Mutating an antibody Fv against a Verrucomicrobiota cytoskeletal protein

The target is a polymer-forming cytoskeletal protein from a Verrucomicrobiota bacterium.

Target sequence: MKSVAGAEADSANAEIPGSGSGTFSVWGDVRLTADAFLRARVQGNVQAAKKLVLAPSAEVSGRVQGGDVCVQGKIEGGLEATGQVWIQAGATLRKQCVAQALRIEPGSDFRGELRVGVVRA

Starting heavy (HC) and light (LC) chains, each numbered sequentially: VH: EVKLLESGGGLVQPGGSLKLSCAASGFTDDFFLMNWVRQAPGKGLEWIGEIISDNGTTNYTPSLKDKFIISRDNAKNTLYLQMIKVRSEDTALYYCVRIDLFPSMTISWGQGTLVTVSA VL: QAVVTQESALTTSPGETVTLTCRSSTGAVTRRHLPNWVQEKPDHLFTGLIGGTSYRSPGVPARFSGSLIGDKAALTITGAQTEDEAIYFCALWHNGTWVFGGGTKLTVL

Structure prediction before any mutation:
């Protein structure tokens, strides 16, 4: 397992250092300025400007913010999306989910406050 | 619908080089992963690598990482596989594979292009 | 390096339900391995069927489904058809690489 402190990425398919290299951990907050496929474990918050997919291996202890977000892994600190959220089977989401629209698959584990349709165009 | 067409295969001598292309169409956005996969005669499938972003970030099967260069030309919507100093064991069908990640993982395969390495 | 193992061959009949499995030498297959299933037909025509455990690619018939069963990834064909006779490969994401199984030859009599 690799670890780094804090990170920022600026590319369409960027993942924090260690993408494609197996499990990777970040201690600190992560900012993503492009569409991102996050495979890492993050002890902190994630702020994504655009589309974000949290891979099944991804675990975020803090809050996640993004545009359109697909949750396949775990979010402990809540999710605020400006667009659509998909919570896939096996995913875990805690505290809250704010989204313009929401799709939840059977077998997902959501616990918390849900606010859907609160973001105006 | 995603369509992938590989080209550039053919006969090449050991020690030679070859650059394969994959023309892609049907894209609805730019959030996907591109991959190369090969199948040698009588063998199973072998993943060569992926290109994660348009800034040239790549990831390869470790044993193959110095044999191939994956690149992409976004303006031409074309994926490349550069083969340098080829050997006879590089004889295979080479496939371009697109993985769309949003909203769910879906996979598109090209039809393959044959590379034959022969003296 | 991980070894991905599939049945070498299975035989079924039209209308029957058949399940193909995919096992990893390193332990249980989970969603984190992103199990993928690919069909090979003559002449080396590959079609992606299932991505990320259970997600069917566009155009793939509904009789194909993916799941995890015990410690293995599984491809289930509910109501097999004669055109389903093919070789089926699974691929697992393991330590930053895709690793393919050896393929299962499915015969439909």
């Amino acid at each position: 397992m690799k670890s780094v402190a804090g990170a920022e990425a600026d590319s369409a398919n960027a993942e924090i250092p260690g993408s494609g290299s197996g499990t990777f951990s970040v201690w600190g907050d992560v900012r993503l300025t492009a569409d991102a496929f996050l495979r890492a474990r993050v002890q902190g918050n994630v702020q994504a400007a655009k589309k974000l997919v949290l891979a099944p291996s991804a675990e975020v202890s803090g809050r996640v913010q993004g545009g359109d977000v697909c949750v396949q892994g775990k979010i402990e600190g809540g999710l605020e999306a400006t667009g659509q959220v998909w919570i896939q089977a096996g995913a875990t989401l805690r505290k809250q989910c704010v989204a313009q629209a929401l799709r939840i698959e059977p077998g997902s584990d959501f616990r918390g406050e849900l606010r859907v349709g609160v973001v105006r165009a | 619908e995603v369509k992938l067409l590989e080209s550039g295969g053919g006969l090449v001598q050991p020690g030679g080089s070859l650059k394969l292309s994959c023309a892609a169409s049907g894209f609805t956005d730019d959030f996907f992963l591109m991959n190369w996969v090969r199948q040698a005669p009588g063998k199973g499938l072998e993943w060569i690598g992926e290109i994660i972003s348009d800034n040239g970030t790549t990831n390869y099967t470790p044993s193959l990482k110095d044999k191939f260069i994956i690149s992409r030309d976004n303006a031409k919507n074309t994926l490349y596989l550069q083969m340098i100093k080829v050997r006879s064991e590089d004889t295979a069908l080479y496939y371009c594979v697109r993985i769309d990640l949003f909203p769910s993982m879906t996979i598109s395969w090209g039809q393959g292009t044959l590379v034959t390495v022969s003296a | 390096q991980a070894v991905v193992t599939q049945e070498s061959a299975l035989t079924t009949s039209p209308g029957e339900t058949v399940t193909l499995t995919c096992r990893s030498s390193t332990g249980a297959v989970t969603r984190r391995h992103l199990p993928n299933w690919v069909q090979e037909k003559p002449d080396h025509l590959f079609t992606g069927l299932i991505g990320g455990t259970s997600y069917r690619s566009p155009g793939v018939p509904a009789r194909f489904s993916g799941s995890l069963i015990g410690d293995k990834a599984a491809l289930t064909i509910t109501g097999a058809q004669t055109e389903d006779e093919a070789i089926y490969f699974c691929a697992l994401w393991h330590n930053g690489t895709w690793v393919f199984g050896g393929g299962t030859k499915l015969t439909v009599l």

All structures and outcomes here are computed predictions, and none has been confirmed by experiment.

1. Problem: Does R to T at LC position 31 disrupt the predicted association with the target? Solution: Yes, it does. This CDR-L1 arginine rests against target P56, A89 and G90 and hydrogen-bonds to the backbone of Q72, A89 and G90. Threonine, probably too short to replace those bonds, yields no reliable pose.

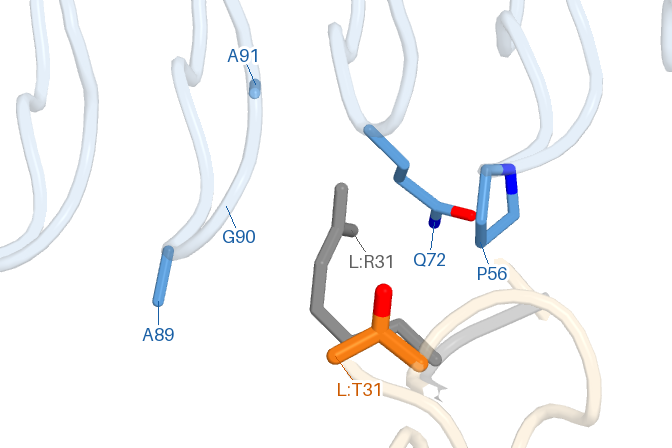
R to T at LC 31, overlaid on the earlier pose near target P56, Q72 and G90, with the old side chain gray, the new orange and the target blue. In every panel, a dashed line is a polar contact in that particular model; the description keeps to bonds found in a majority of the models.

2. Problem: What do F to V at HC position 31 and F to W at HC position 102 do to predicted affinity? Solution: They raise it. In CDR-H1, valine keeps target D35, K51 and V53 but releases A36 and F37. In CDR-H3, the larger tryptophan keeps target D68, V69 and C70 and trades V53 for K51, Q84 and W86. The pose shifts, breaking HC D29's salt bridge to target K51. Neither mutation can be credited alone; both enter the working design.

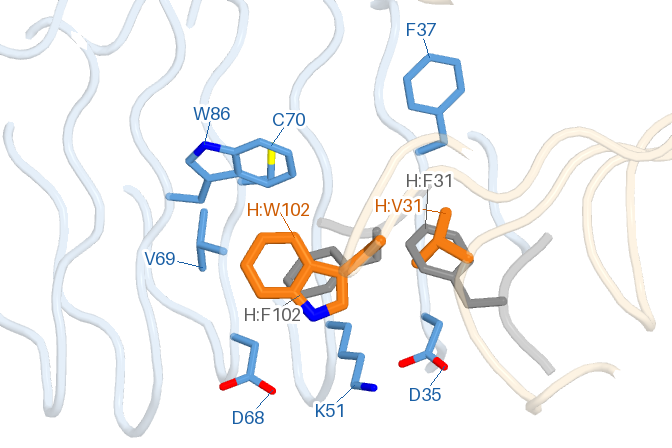
F to V at HC 31 and F to W at HC 102, with target F37, K51, C70 and W86.

3. Problem: Would you expect L to Y at HC position 101 to destabilise the complex? Solution: Yes, it is likely destabilised. This CDR-H3 leucine makes a hydrophobic contact with target F37. With tyrosine the binder cannot be placed confidently, perhaps because the bulkier, more polar side chain fits poorly.

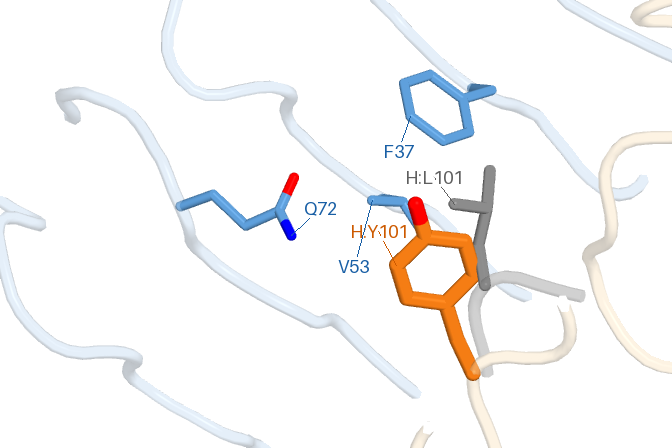
L to Y at HC 101, with target F37, V53 and Q72.

4. Problem: Does R to L at LC position 31 disrupt the modelled association? Solution: Yes, severely. Arginine now touches target A89 and G90 and hydrogen-bonds to the A89 backbone. Leucine's side chain cannot donate that bond, which may explain why no dependable pose emerges.

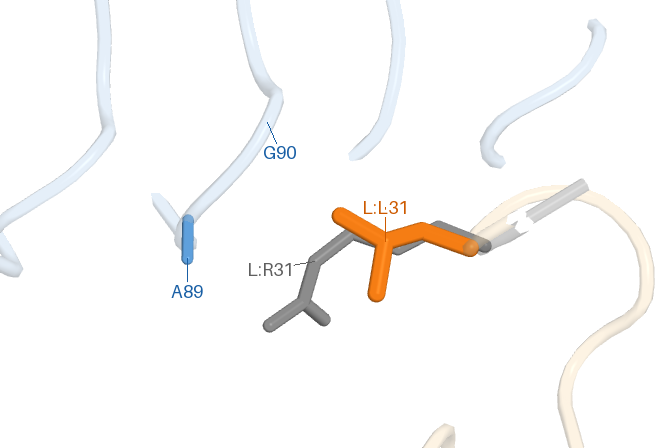
R to L at LC 31, overlaid on the earlier pose beside target A89 and G90.

5. Problem: What does V to M at HC position 31 do to computed affinity? Solution: It raises it. Methionine keeps target D35 and V53, leaves K51 and reaches A36 and F37. The pose shifts: HC P103 and S104 replace HC W102 against target W86, and HC E50 loses its salt bridge to target R39. The gain may owe as much to this rearrangement as to methionine itself. The mutant becomes the working design.

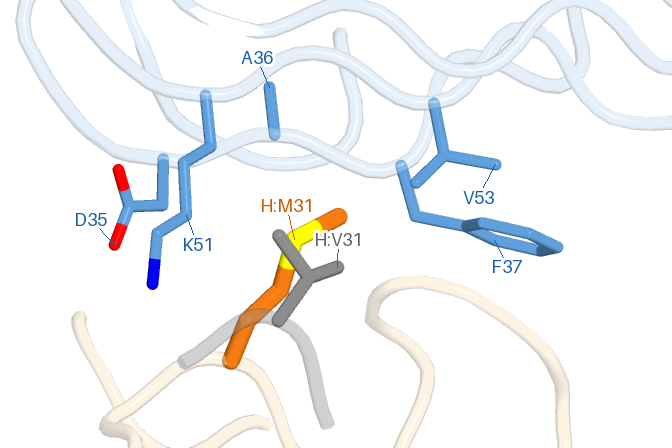
V to M at HC 31, with target D35, A36, F37, K51 and V53.

6. Problem: Would you expect S to V at HC position 104 to destabilise the complex? Solution: Yes, stability likely falls. Both residues lie against target W86 from CDR-H3, so the local contact offers no explanation. The cost may be indirect, since LC R31 loses its hydrogen bonds to the backbone of target Q72 and G90.

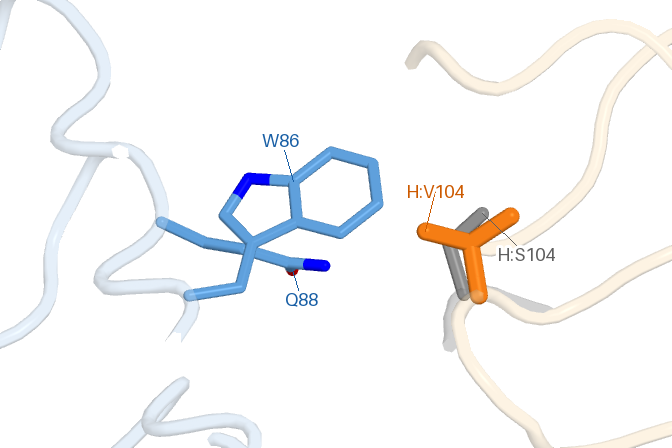
S to V at HC 104, with target W86 and Q88.

7. Problem: Does L to V at LC position 34 disrupt the predicted association? Solution: Yes, greatly. This CDR-L1 leucine sits against target P56, which the shorter valine only grazes. In the shifted pose, HC E50 regains target R39, but HC M31 leaves target F37, and LC R31 loses target P56 and its G90 hydrogen bond. Reaching P56 appears to steady the loop.

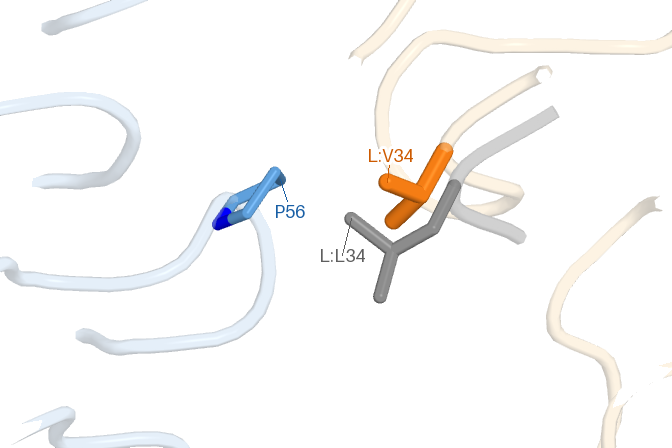
L to V at LC 34, with target P56.

8. Problem: What does Y to L at LC position 55 do to predicted affinity? Solution: It lowers it sharply. This CDR-L2 tyrosine lies against target W86, Q88 and E105 and hydrogen-bonds to the last two. Leucine lacks both ring and hydroxyl, a plausible reason why its pose is uncertain.

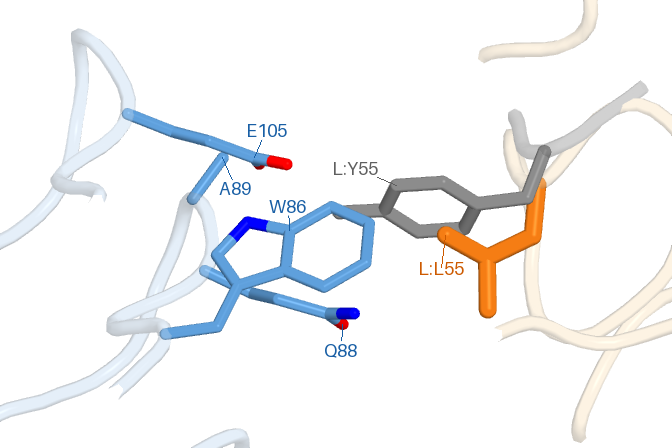
Y to L at LC 55, overlaid on the earlier pose near target W86, Q88 and E105.

9. Problem: Would you expect L to E at LC position 34 to destabilise the complex? Solution: No, it is likely stabilised. Glutamate preserves the contact with target P56 and adds a salt bridge to R39, so both its length and its charge seem suitable. As the pose shifts, HC D30 forms a salt bridge with target K51, while HC P103 and S104 ease away from target W86. The working design takes this mutation.

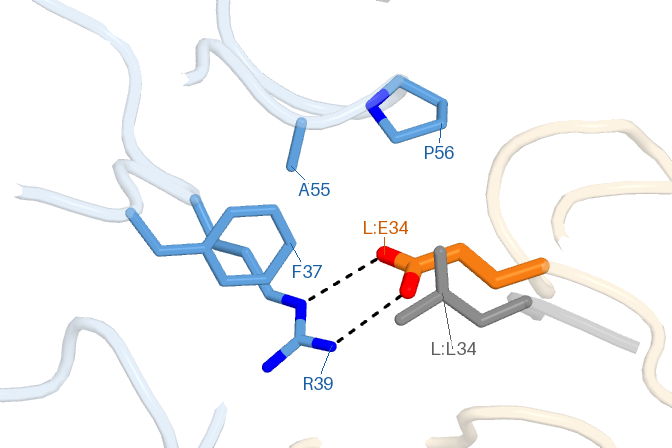
L to E at LC 34, with target R39 and P56.

10. Problem: Does M to V at HC position 31 disrupt the modelled association? Solution: No, it promotes it. Valine keeps target F37, K51 and V53 and gives up D35 and A36, which does not obviously explain a gain. This reverses mutant 5, suggesting that the preference depends on the pose, altered since by LC E34. Valine returns to the working design.

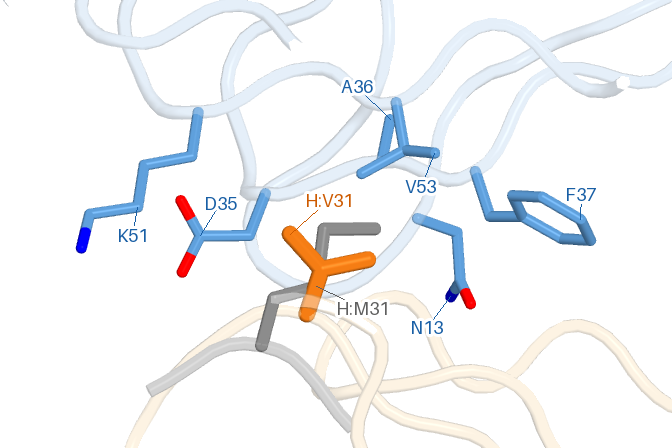
M to V at HC 31, with target D35, A36, F37, K51 and V53.

11. Problem: What do I to D at HC position 52 and D to S at HC position 54 do to computed affinity? Solution: Nothing meaningful. In CDR-H2, position 52 loses a faint contact with target F37, while the previously unengaged position 54 gains a hydrogen bond to the target D35 backbone. HC E50's salt bridge to target R39 disappears, so gains and losses may cancel. Neither mutation is kept.

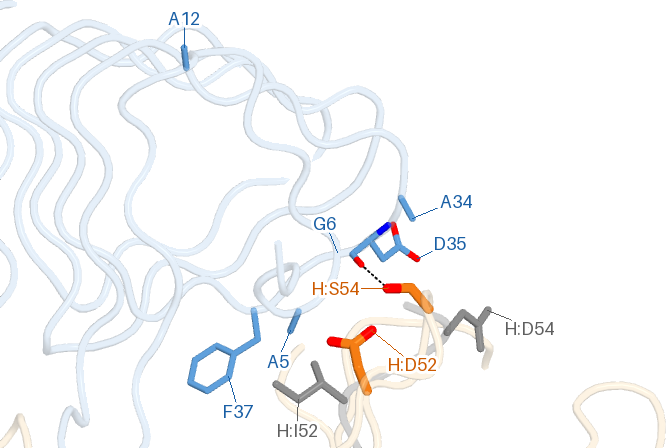
I to D at HC 52 and D to S at HC 54, with target D35 and F37.

12. Problem: Would you expect R to Y at LC position 31 to destabilise the complex? Solution: Yes, it is likely less stable. Tyrosine lies against target A89 and G90 but loses arginine's P56 contact and hydrogen bonds to the Q72 and G90 backbone. LC Y55 also loses its bond to target E105. Bulk apparently cannot replace arginine's hydrogen bonding.

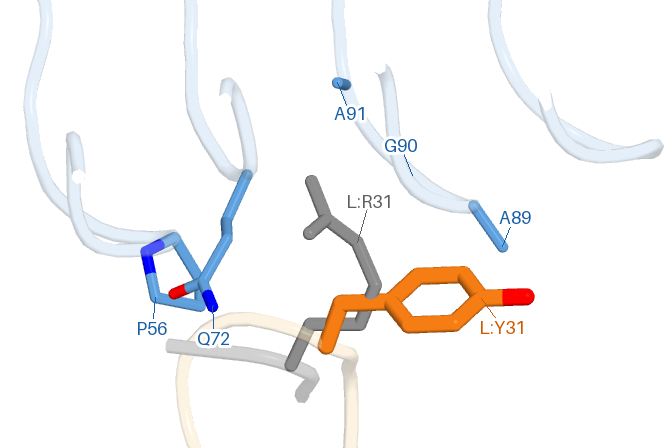
R to Y at LC 31, with target P56, Q72, A89 and G90.

13. Problem: Does N to S at HC position 55 disrupt the predicted association? Solution: No, it is essentially unaffected. This CDR-H2 asparagine only brushes target D35 and serine makes no lasting contact, so little seems at stake. The working design stays.

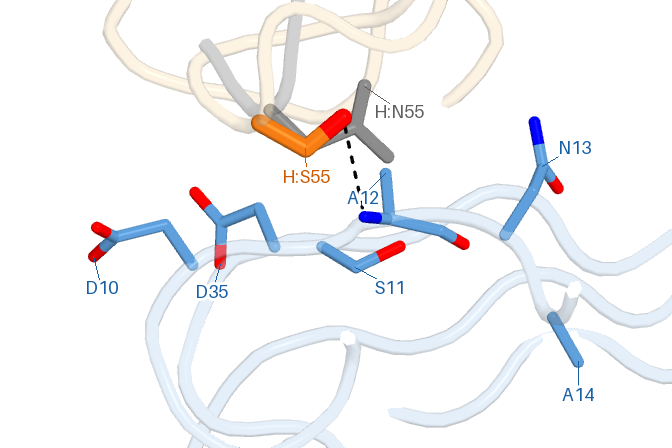
N to S at HC 55, with target N13 and D35.

14. Problem: What does S to T at HC position 104 do to modelled affinity? Solution: Affinity holds steady. Both residues merely skim target W86. Unlike valine, threonine keeps a hydroxyl, though the pose has also changed since mutant 6. Serine remains.

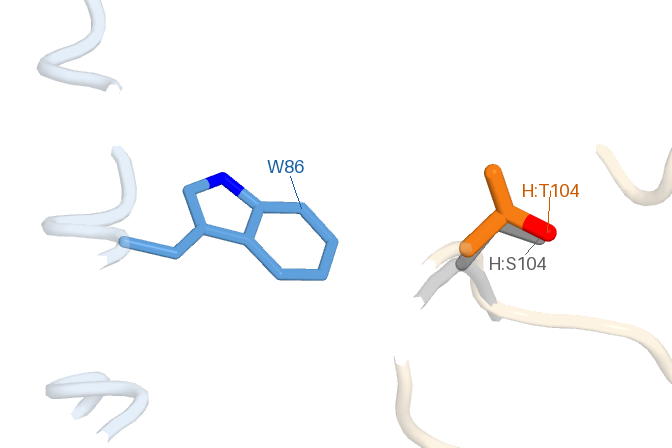
S to T at HC 104, with target W86.

15. Problem: Would you expect G to L at LC position 96 to destabilise the complex? Solution: No, stability likely stays the same. This CDR-L3 glycine hardly meets target S21 and G22. Leucine settles against G22, but a loop glycine probably offers little surface to bury. The mutation is not kept.

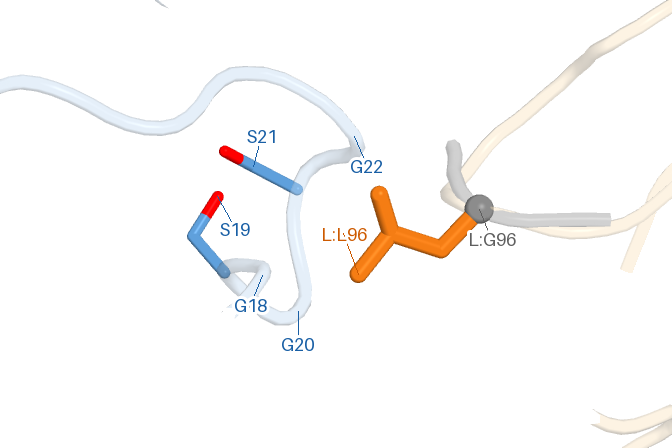
G to L at LC 96, with target S21 and G22.

The best design is mutant 10, which carries F to V at HC 31, F to W at HC 102 and L to E at LC 34. It is predicted to bind far better than the start, with a confidently modelled interface.

Final sequence: VH: EVKLLESGGGLVQPGGSLKLSCAASGFTDDVFLMNWVRQAPGKGLEWIGEIISDNGTTNYTPSLKDKFIISRDNAKNTLYLQMIKVRSEDTALYYCVRIDLWPSMTISWGQGTLVTVSA VL: QAVVTQESALTTSPGETVTLTCRSSTGAVTRRHEPNWVQEKPDHLFTGLIGGTSYRSPGVPARFSGSLIGDKAALTITGAQTEDEAIYFCALWHNGTWVFGGGTKLTVL

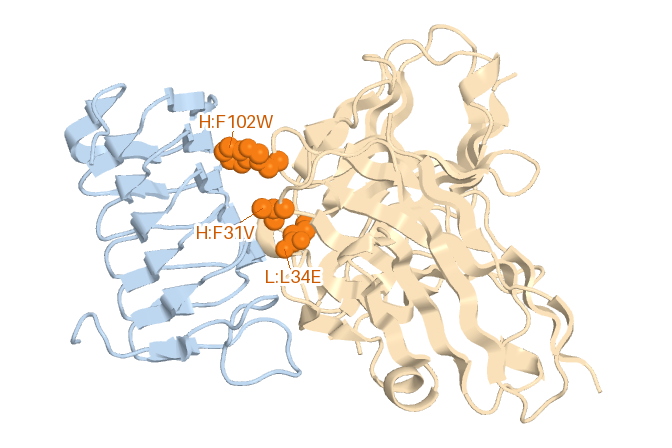
The final complex, with the target pale blue, the binder pale orange and side chains that differ from the start as orange spheres.

Against this target, the predictions favor hydrophobic side chains on the strands: leucine at HC 101 on target F37, and valine at HC 31 on target F37, K51 and V53, though methionine wins in an earlier pose. Tryptophan at HC 102 spans target D68 to C70, Q84 and W86, but is never tested alone.

The predictions also favor specific polar partners: arginine at LC 31 for the backbone around target Q72 and G90, tyrosine at LC 55 for target W86, Q88 and E105, and glutamate at LC 34 for target P56 and R39. Unmutated salt bridges join HC D30 to target K51, HC E50 to target R39 and LC R32 to target E59.

They argue against replacing LC R31 or Y55, shortening LC 34, or placing tyrosine at HC 101 or valine at HC 104. The mutations tried at HC 52, 54 and 55 and LC 96 make little predicted difference.